# Side-chain chemistry at a minibinder interface with thymidylate synthase

A surface rich in glycine gives a binder few side chains to grip. At this site on thymidylate synthase, exposed backbone and small nonpolar residues lie among long, charged side chains, so a partner must cover shallow patches while satisfying the polar groups around them.

Target sequence: MSEPLSTLVQRCAHQEEIRKSRFLANAAPVTTPGQALDFLRDIADPAATHNCWAYRIGQDYRFNDDGEPGGTAGRPILQAIEGQQMDGVVVVVTRWYGGIKLGAGGLVRAYGGTAAECLRRAERTPIVAMVRLALHCDFAELALLKARLKELQAEVEHESFGADGVELELRLPDSHIAEACLRISDISRGRSSAKRLD

Starting minibinder: RFEDDVRWLFDLYLEDYEDGLLDPDDPLSALLYDFFQARRGSRDREALFADFFDFVRRHRRRFRRDLGFFFRRRR

Modelled complex:
């Protein structure tokens, strides 16, 4: 049973100081790996000691330690994204070394913790899975049906008038399919049923 | 999976202890130092891990506060 995932509304940032090192997380919503890498190029500070990062976009994910010991930066950042139940996000954590070693556990905590707090504070929006439905309705039912389905955030993608009524193709949130089908059946007195197109 | 996460963390902090990198001014690191110091000289790494696993559970609030992202399940 999968939980709904979210993405970021907009870019966000958060900074920590840990044992004289400064850690700055910058995060952004992204829909492609190219956008994630563009964000990295835009945000990375070439004067910083390390610009570590991770992104997750559906099943596509990457992370990078940028010179930190293997597994101590990029992977914790990815874990922070996943721990916040987010998708379609890139996070870059920039470090300016302060002269005091943190150890491997300390680095994991610093990179993952700074990323996690950045995301925790950020405004997020649900990633809404959409589906397409097709149905036929009588002319007399059309106006009421469209109004009642619009309450479920359905959008009419195609409407075709025939001799006996109207063929509709709709797009709506997956979470609303069961209620939409009930309303279609109720309004049509059982004469109409929706067919899922995708 | 939780056990695998704890074992990875065990390996990291054991190395930090052996390298003298646990910060005495950091509450979690100080607890970790005391844990490893009390058990120094152990030759049975699996017994040490079992103790570490119980230690993580006993101090779960501290670990959740400082490393919550590390132990999370999808929730």
């Amino acid at each position: 049973m999968s939980e709904p995932l979210s993405t970021l509304v907009q870019r966000c940032a958060h900074q920590e100081e840990i044992r004289k090192s400064r850690f700055l997380a910058n995060a952004a919503p992204v829909t492609t790996p190219g956008q994630a890498l563009d964000f990295l190029r835009d945000i990375a500070d070439p004067a910083a000691t390390h610009n570590c990062w991770a992104y997750r976009i559906g099943q596509d994910y990457r992370f990078n330690d940028d010179g930190e010991p293997g597994g101590t930066a990029g992977r914790p950042i990815l874990q922070a994204i996943e721990g916040q139940q987010m998708d379609g996000v890139v996070v870059v954590v920039t470090r300016w070394y302060g002269g005091i070693k943190l150890g491997a556990g300390g680095l994991v905590r610093a990179y993952g913790g700074t990323a996690a707090e950045c995301l925790r504070r950020a405004e997020r929006t649900p990633i809404v899975a959409m589906v397409r439905l097709a149905l036929h309705c009588d002319f007399a039912e059309l106006a009421l049906l469209k109004a009642r389905l619009k309450e479920l955030q359905a959008e009419v993608e195609h409407e075709s008038f025939g001799a006996d009524g109207v063929e509709l193709e709709l797009r709506l949130p997956d979470s609303h399919i069961a209620e939409a089908c009930l309303r279609i059946s109720d309004i049509s007195r059982g004469r109409s049923s929706a067919k899922r197109l995708d | 999976r939780f056990e695998d996460d704890v074992r990875w963390l065990f390996d990291l902090y054991l190395e930090d202890y052996e390298d003298g990198l646990l910060d005495p001014d950091d509450p979690l690191s100080a607890l970790l130092y005391d844990f490893f110091q009390a058990r120094r000289g152990s030759r049975d790494r699996e017994a040490l891990f079992a103790d570490f696993f119980d230690f993580v559970r006993r101090h779960r609030r501290r670990f959740r506060r400082d490393l919550g992202f590390f132990f999370r399940r999808r929730r």

All structures and binding effects described here were computed, and experiments might show otherwise. Each candidate was made from the current lead, the best design up to that point, and all mutations were in the binder.

## The helical face and its charged rim

The first candidate combined Trp8→Ser, Phe69→Thr and Arg75→Leu. Trp8 had rested on target Gly71 and Arg75, and Phe69 on a helical patch including target Pro76, Ala80, Val108 and Gly112; the binder's own Arg75 had no steady partner. With these mutations introduced, predicted binding was far looser. No reliable pose emerged, plausibly because small polar groups could not replace the aromatic rings.

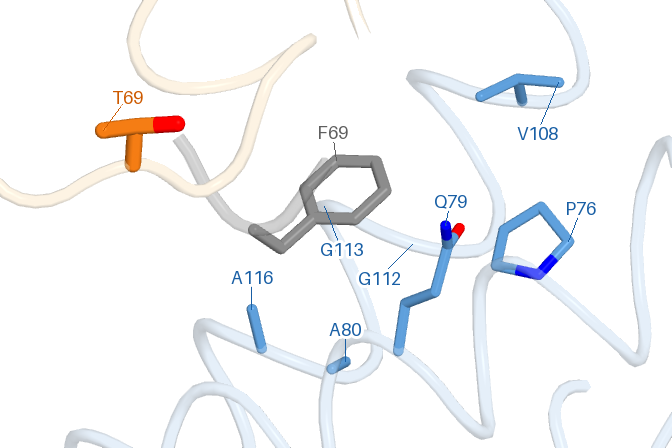
Phe69→Thr overlaid on the lead's pose, with the old side chain gray, the new one orange and target residues, including Pro76, Ala80 and Val108, blue. Each close-up shows one of several predicted models, with close polar atoms joined by dashes; only those that persist from model to model count as bonds in the text.

Tyr13→Thr, Asp26→Gln and Leu67→Val altered a ring lying on target Gly105 and two loop residues that met target Arg109, through a salt bridge and packing respectively. Once this variant was considered, binding was expected to fall far below that of the current lead. Its placement was uncertain, and lost charge or lost bulk could each have contributed.

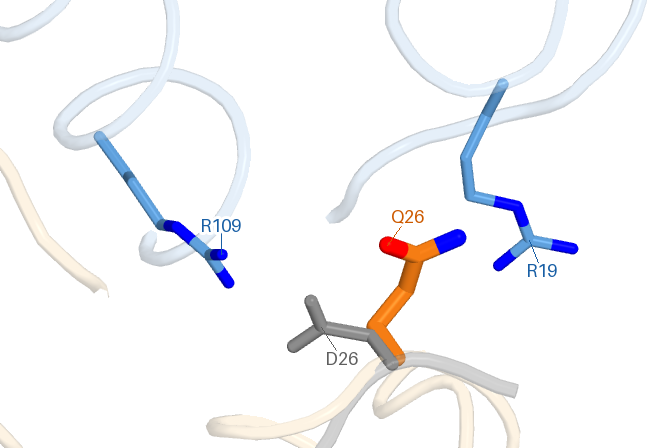
Asp26→Gln overlaid on the lead's pose, near target Arg19 and Arg109.

Of the residues changed by Arg43→Gly, Phe49→Tyr and Leu67→Phe, only Leu67 had steadily touched the target, at Arg109. Making these mutations gave essentially no shift in predicted binding, and they were not kept. Phe67 reached target Val108 as well as Arg109, suggesting room for a larger hydrophobic group.

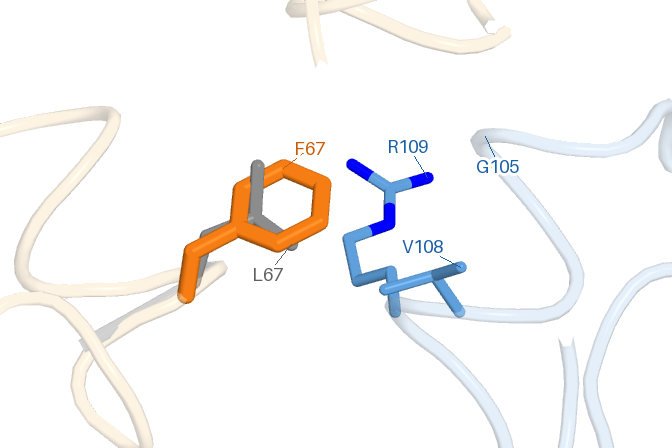
Leu67→Phe beside target Gly105, Val108 and Arg109.

Trp8→Tyr, Leu21→Asp and Arg72→Phe replaced the indole on target Gly71 and Arg75, a leucine on target Lys101 and Gly103, and an arginine paired with target Glu82. The model suggested that affinity stayed about where it was, so the lead stood. Tyr8 hydrogen-bonded to the target's Gly71 backbone and Asp21 paired with target Lys101, while Phe72 found no partner. Gains and losses may have cancelled.

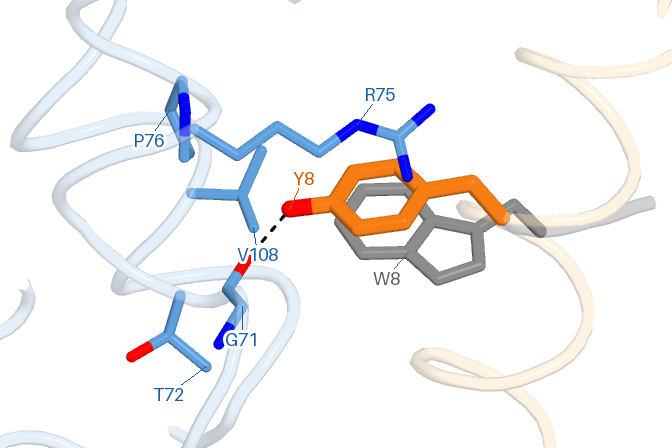
Trp8→Tyr among target Gly71, Arg75 and Val108.

Tyr13→Phe removed a hydroxyl from the ring on target Gly105, and Phe70→Arg replaced a ring lying against target Gln79 and Val108. Introducing the pair greatly decreased predicted affinity. The complex could not be modelled with confidence; the hydroxyl may have mattered, or a cation may have been ill suited to this arginine-bearing face.

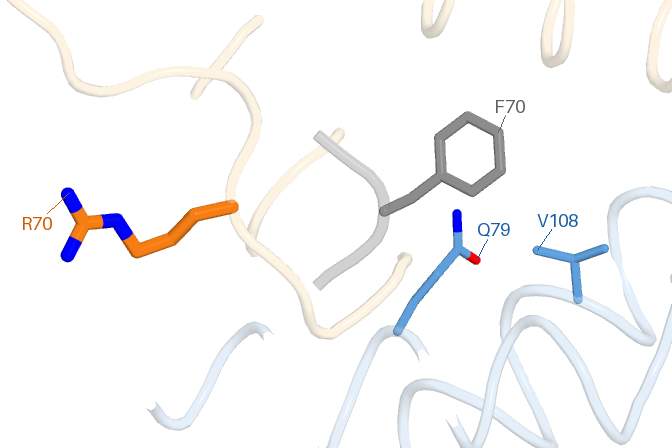
Phe70→Arg overlaid on the lead's pose, near target Gln79 and Val108.

Leu21→Gln, Asp23→Glu and Asp66→Tyr changed the packing against target Lys101 and Gly103 and the salt bridges to target Arg19 and Arg109, respectively. Under this variant, interaction was predicted to be strongly disfavoured. No dependable pose was found. Removing a carboxylate beside target Arg109 was a possible cause, inseparable here from the other changes.

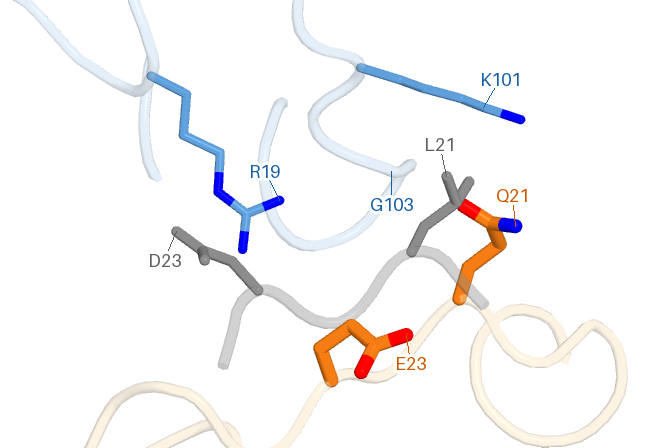
Leu21→Gln and Asp23→Glu with target Arg19, Lys101 and Gly103.

## The backbone around target Gly105

The next candidate carried Asp16→Phe, Leu21→Ser and Phe69→His. Asp16 had hydrogen-bonded to the backbone of target Ala104 and Gly105, Leu21 had lain against target Lys101, and Phe69 had covered the helical patch. When these were introduced, modelled binding was much looser, with no convincing pose. Phenylalanine cannot accept the hydrogen bonds that amides offer at the start of a helix, which probably contributed.

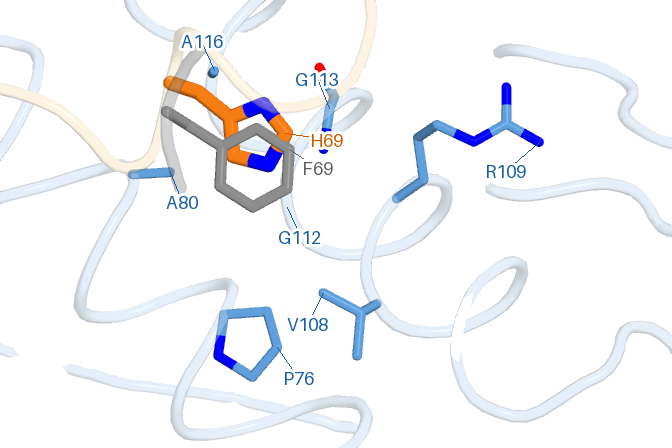
Phe69→His with target Pro76, Ala80, Val108 and Gly112.

Tyr13→Phe, Ala30→Glu and Leu67→Asp affected the contact with target Gly105, a second-helix position without a steady partner, and the packing on target Arg109. For this variant, binding was expected to decrease sharply relative to the current lead. The binder could not be placed reliably, so an extra acid near target Arg109 apparently did not compensate for what was lost.

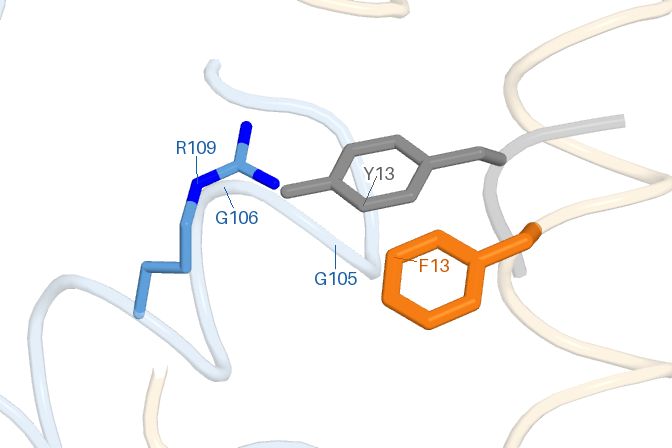
Tyr13→Phe beside target Gly105, Gly106 and Arg109.

Tyr13→Leu and Asp16→Lys changed both residues meeting target Gly105, while Arg75→Tyr changed the binder's free end. Together they brought a steep decline in predicted binding. The binder adopted a different pose, with Lys16 paired to target Asp38 and Leu13 grazing target Leu37. A positive charge was probably a poor match for the backbone amides that Asp16 had engaged.

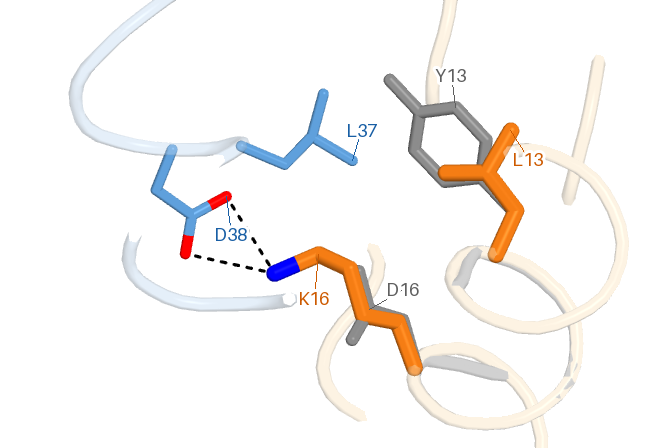
Asp16→Lys and Tyr13→Leu near target Leu37 and Asp38, with the earlier binder overlaid on the candidate's pose.

## The surface between target Gly71, Gln79 and Arg109

Asp66→Glu, Phe69→Gln and Arg75→Leu altered a partner of target Arg109, the ring on the helical patch and the unengaged terminus. The model suggested that this left affinity lower than before. Glu66 kept the salt bridge without the packing, and Gln69 only brushed the patch, consistent with a flexible amide covering it less well than a flat ring.

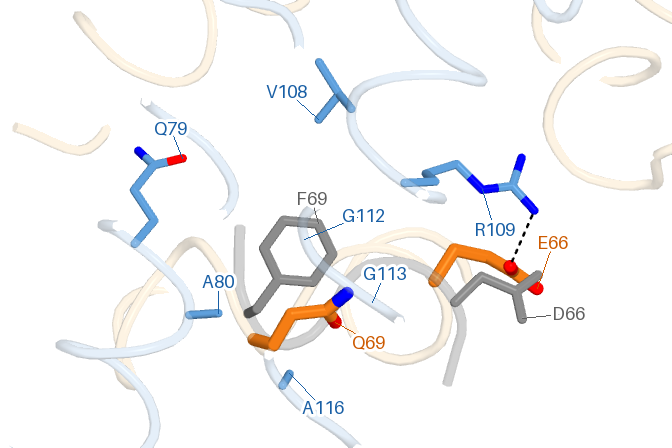
Phe69→Gln and Asp66→Glu with target Ala80, Arg109 and Gly112.

Trp8→Tyr and Phe70→Met replaced the indole on target Gly71 and Arg75 and the ring on target Gln79 and Val108. Introducing them increased predicted affinity, and this candidate became the current lead. Tyr8 preserved the earlier packing, reached target Val108 and hydrogen-bonded to the target's Gly71 backbone, while Met70 stayed on target Gln79. Binder Arg1 and Asp5 also engaged target Glu82 and Gln79, respectively. The new backbone bond may have helped, although neither mutation was tested alone.

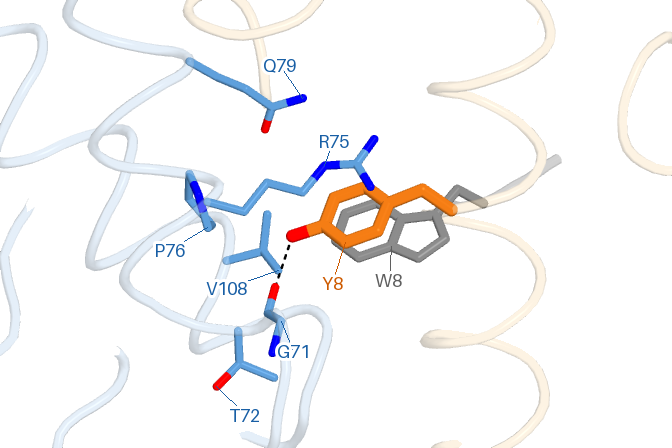
Trp8→Tyr with target Gly71, Arg75, Gln79 and Val108.

Leu12→Met and Asp66→Asn changed a first-helix contact with target Ala104 and a salt bridge to target Arg109. Under this variant, interaction was predicted to be disfavoured. Met12 spread onto target Gly71 and Thr72, but Asn66 offered target Arg109 a neutral hydrogen bond, and binder Arg74 lost its backbone bond to target Gly83. These polar losses may have outweighed the added packing.

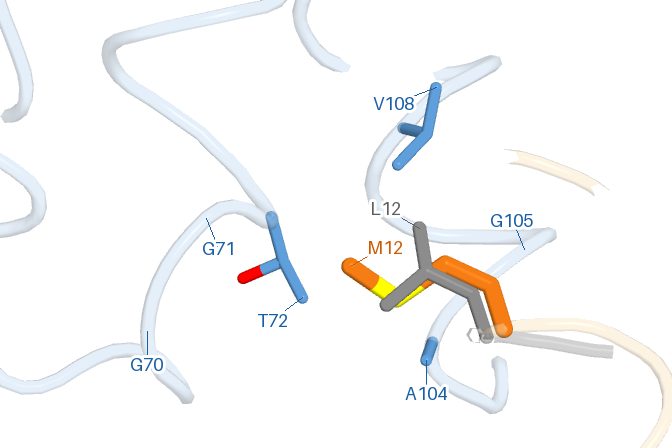
Leu12→Met near target Gly71, Thr72 and Ala104.

Arg1→Ser removed the partner of target Glu82, while Glu15→Leu and Phe53→Leu changed helical positions with no steady target contact. With these in place, modelled binding was tighter, and all three passed into the current lead. None of the new residues held a steady contact with the target, so the contacts did not explain the gain.

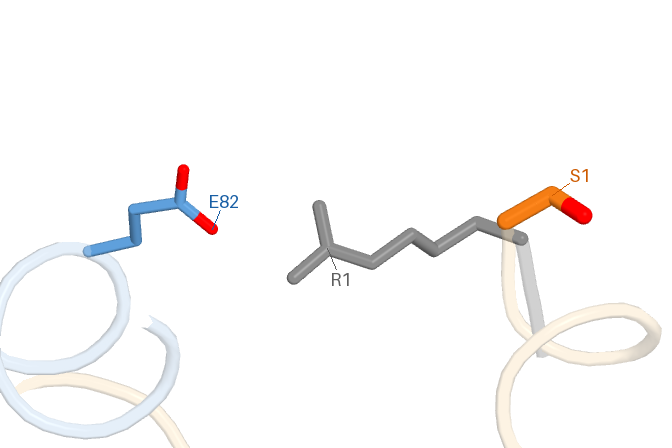
Arg1→Ser with target Glu82.

## Contacts of the binder's first helix and tail

Tyr13→Leu, Phe69→His and Arg74→His altered the contact with target Gly105, the cover of the helical patch and a residue whose backbone bonded to target Gly83. Once they were combined, binding was expected to drop far below that of the current lead. Leu13 merely skimmed target Gly105, His69 retained only target Ala80 and Gly112, and His74 disengaged. Poorer coverage of the shallow surface was a likely reason.

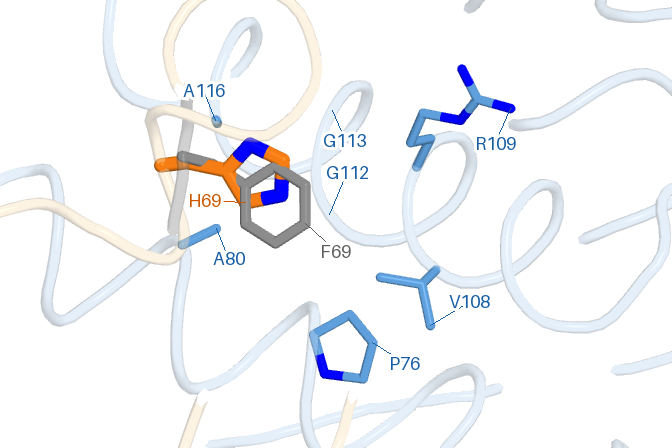
Phe69→His among target Pro76, Ala80, Val108 and Gly112.

Asp16→Tyr, Arg74→Thr and Arg75→Tyr replaced the acid on target Ala104 and Gly105, the residue bonded to target Gly83, and a terminus grazing target Gln84 and Arg120. Making these changes produced a large decline in predicted binding. No trustworthy pose remained, perhaps because a bulky phenol could not reproduce the compact carboxylate's hydrogen bonds.

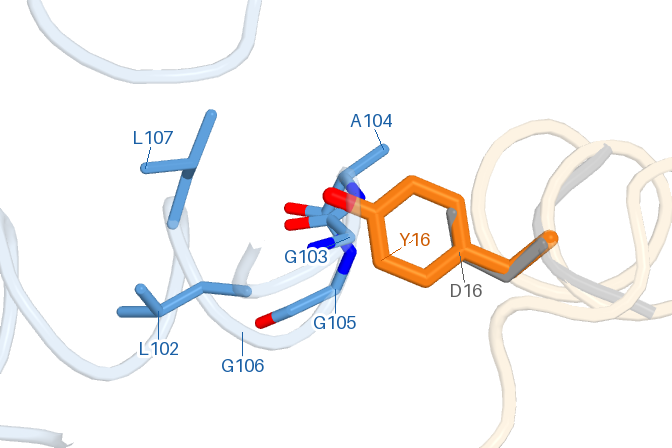
Asp16→Tyr overlaid on the lead's pose, near target Gly103, Ala104 and Gly105.

Tyr8→Met and Phe69→Asn removed the phenol bonded to target Gly71 and the ring on the helical patch. The model suggested that affinity was left far lower, and it could not place the binder with confidence. As with serine and threonine at these positions, losing both aromatic faces probably removed too much packing.

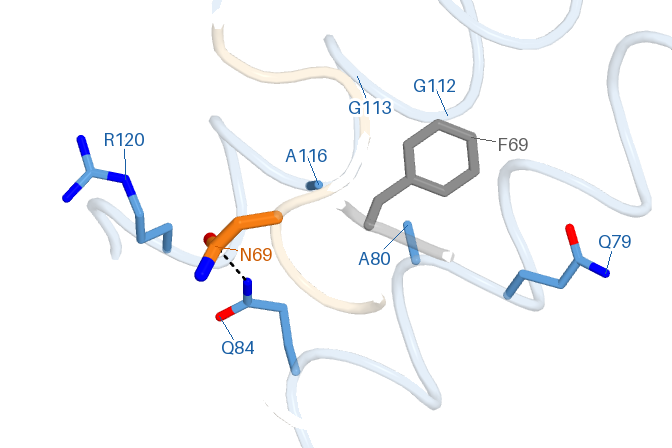
Phe69→Asn with target Gln79, Ala80, Gly112 and Gly113.

Leu12→Met, Leu67→Phe and Arg72→Ala changed leucines on target Ala104 and Arg109, respectively, and an arginine that by then lacked a steady partner. Introducing them increased predicted affinity, making this the current lead. Met12 and Phe67 kept the old contacts and both reached target Val108, while Phe69 regained target Arg109. Fuller enclosure of the valine may have helped, though neither Met12 nor Phe67 had yielded a gain in earlier combinations.

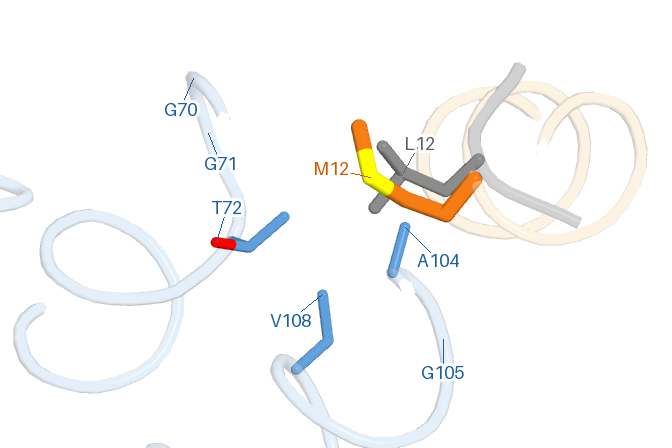
Leu12→Met beside target Ala104, Gly105 and Val108.

Tyr13→Ser, Met70→Gln and Arg74→His replaced the ring on target Gly105, the thioether on target Gln79 and a now unengaged arginine. Under this variant, interaction was predicted to be heavily disfavoured, and the lead was retained. The pose was unresolved; exchanging packing groups for smaller or more polar ones was a plausible cause.

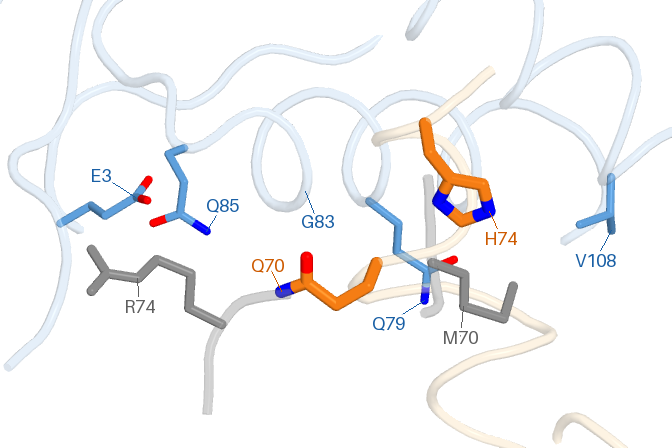
Met70→Gln and Arg74→His with target Gln79, Gly83 and Val108.

## The interface as a whole

The best design carried Arg1→Ser, Trp8→Tyr, Leu12→Met, Glu15→Leu, Phe53→Leu, Leu67→Phe, Phe70→Met and Arg72→Ala. Its interface was modelled with confidence, and it was predicted to bind far better than the starting minibinder.

Final sequence: SFEDDVRYLFDMYLLDYEDGLLDPDDPLSALLYDFFQARRGSRDREALFADFLDFVRRHRRRFRRDFGFMFARRR

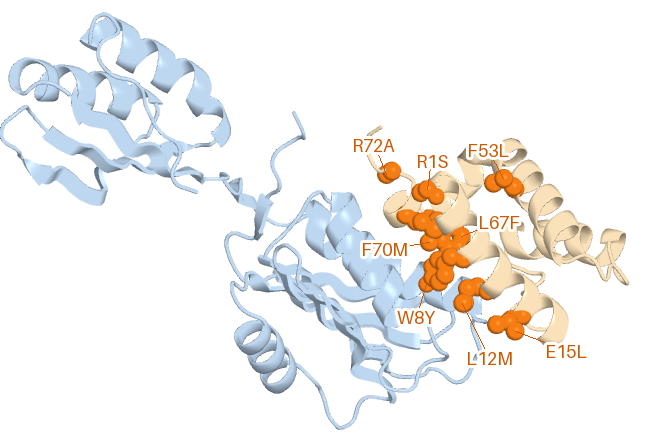
The final complex, with the target pale blue, the binder pale orange and side chains that differ from the start shown as orange spheres.

The predictions favoured aromatic faces on the target's glycine-rich surfaces: binder Phe69 on the helical patch, Tyr13 on target Gly105, and Tyr8 bonded to the backbone of target Gly71. They also favoured designs with hydrophobic Met12 and Phe67 around target Val108 and Met70 on target Gln79, while Leu21 remained against target Lys101. The preferred polar partners were short acids, with binder Asp16 at the backbone of target Ala104 and Gly105, Asp26 and Asp66 at target Arg109, Asp23 at target Arg19, and Asp5 at target Arg75.

Every candidate that replaced binder Tyr13, Asp16, Asp66 or Phe69 had weaker predicted binding, although mutations always came in groups and individual roles remained inferences. On that evidence, the predictions argued against small or polar substitutes for the rings, bulky or positive residues at binder position 16, and neutralising the acids around target Arg109.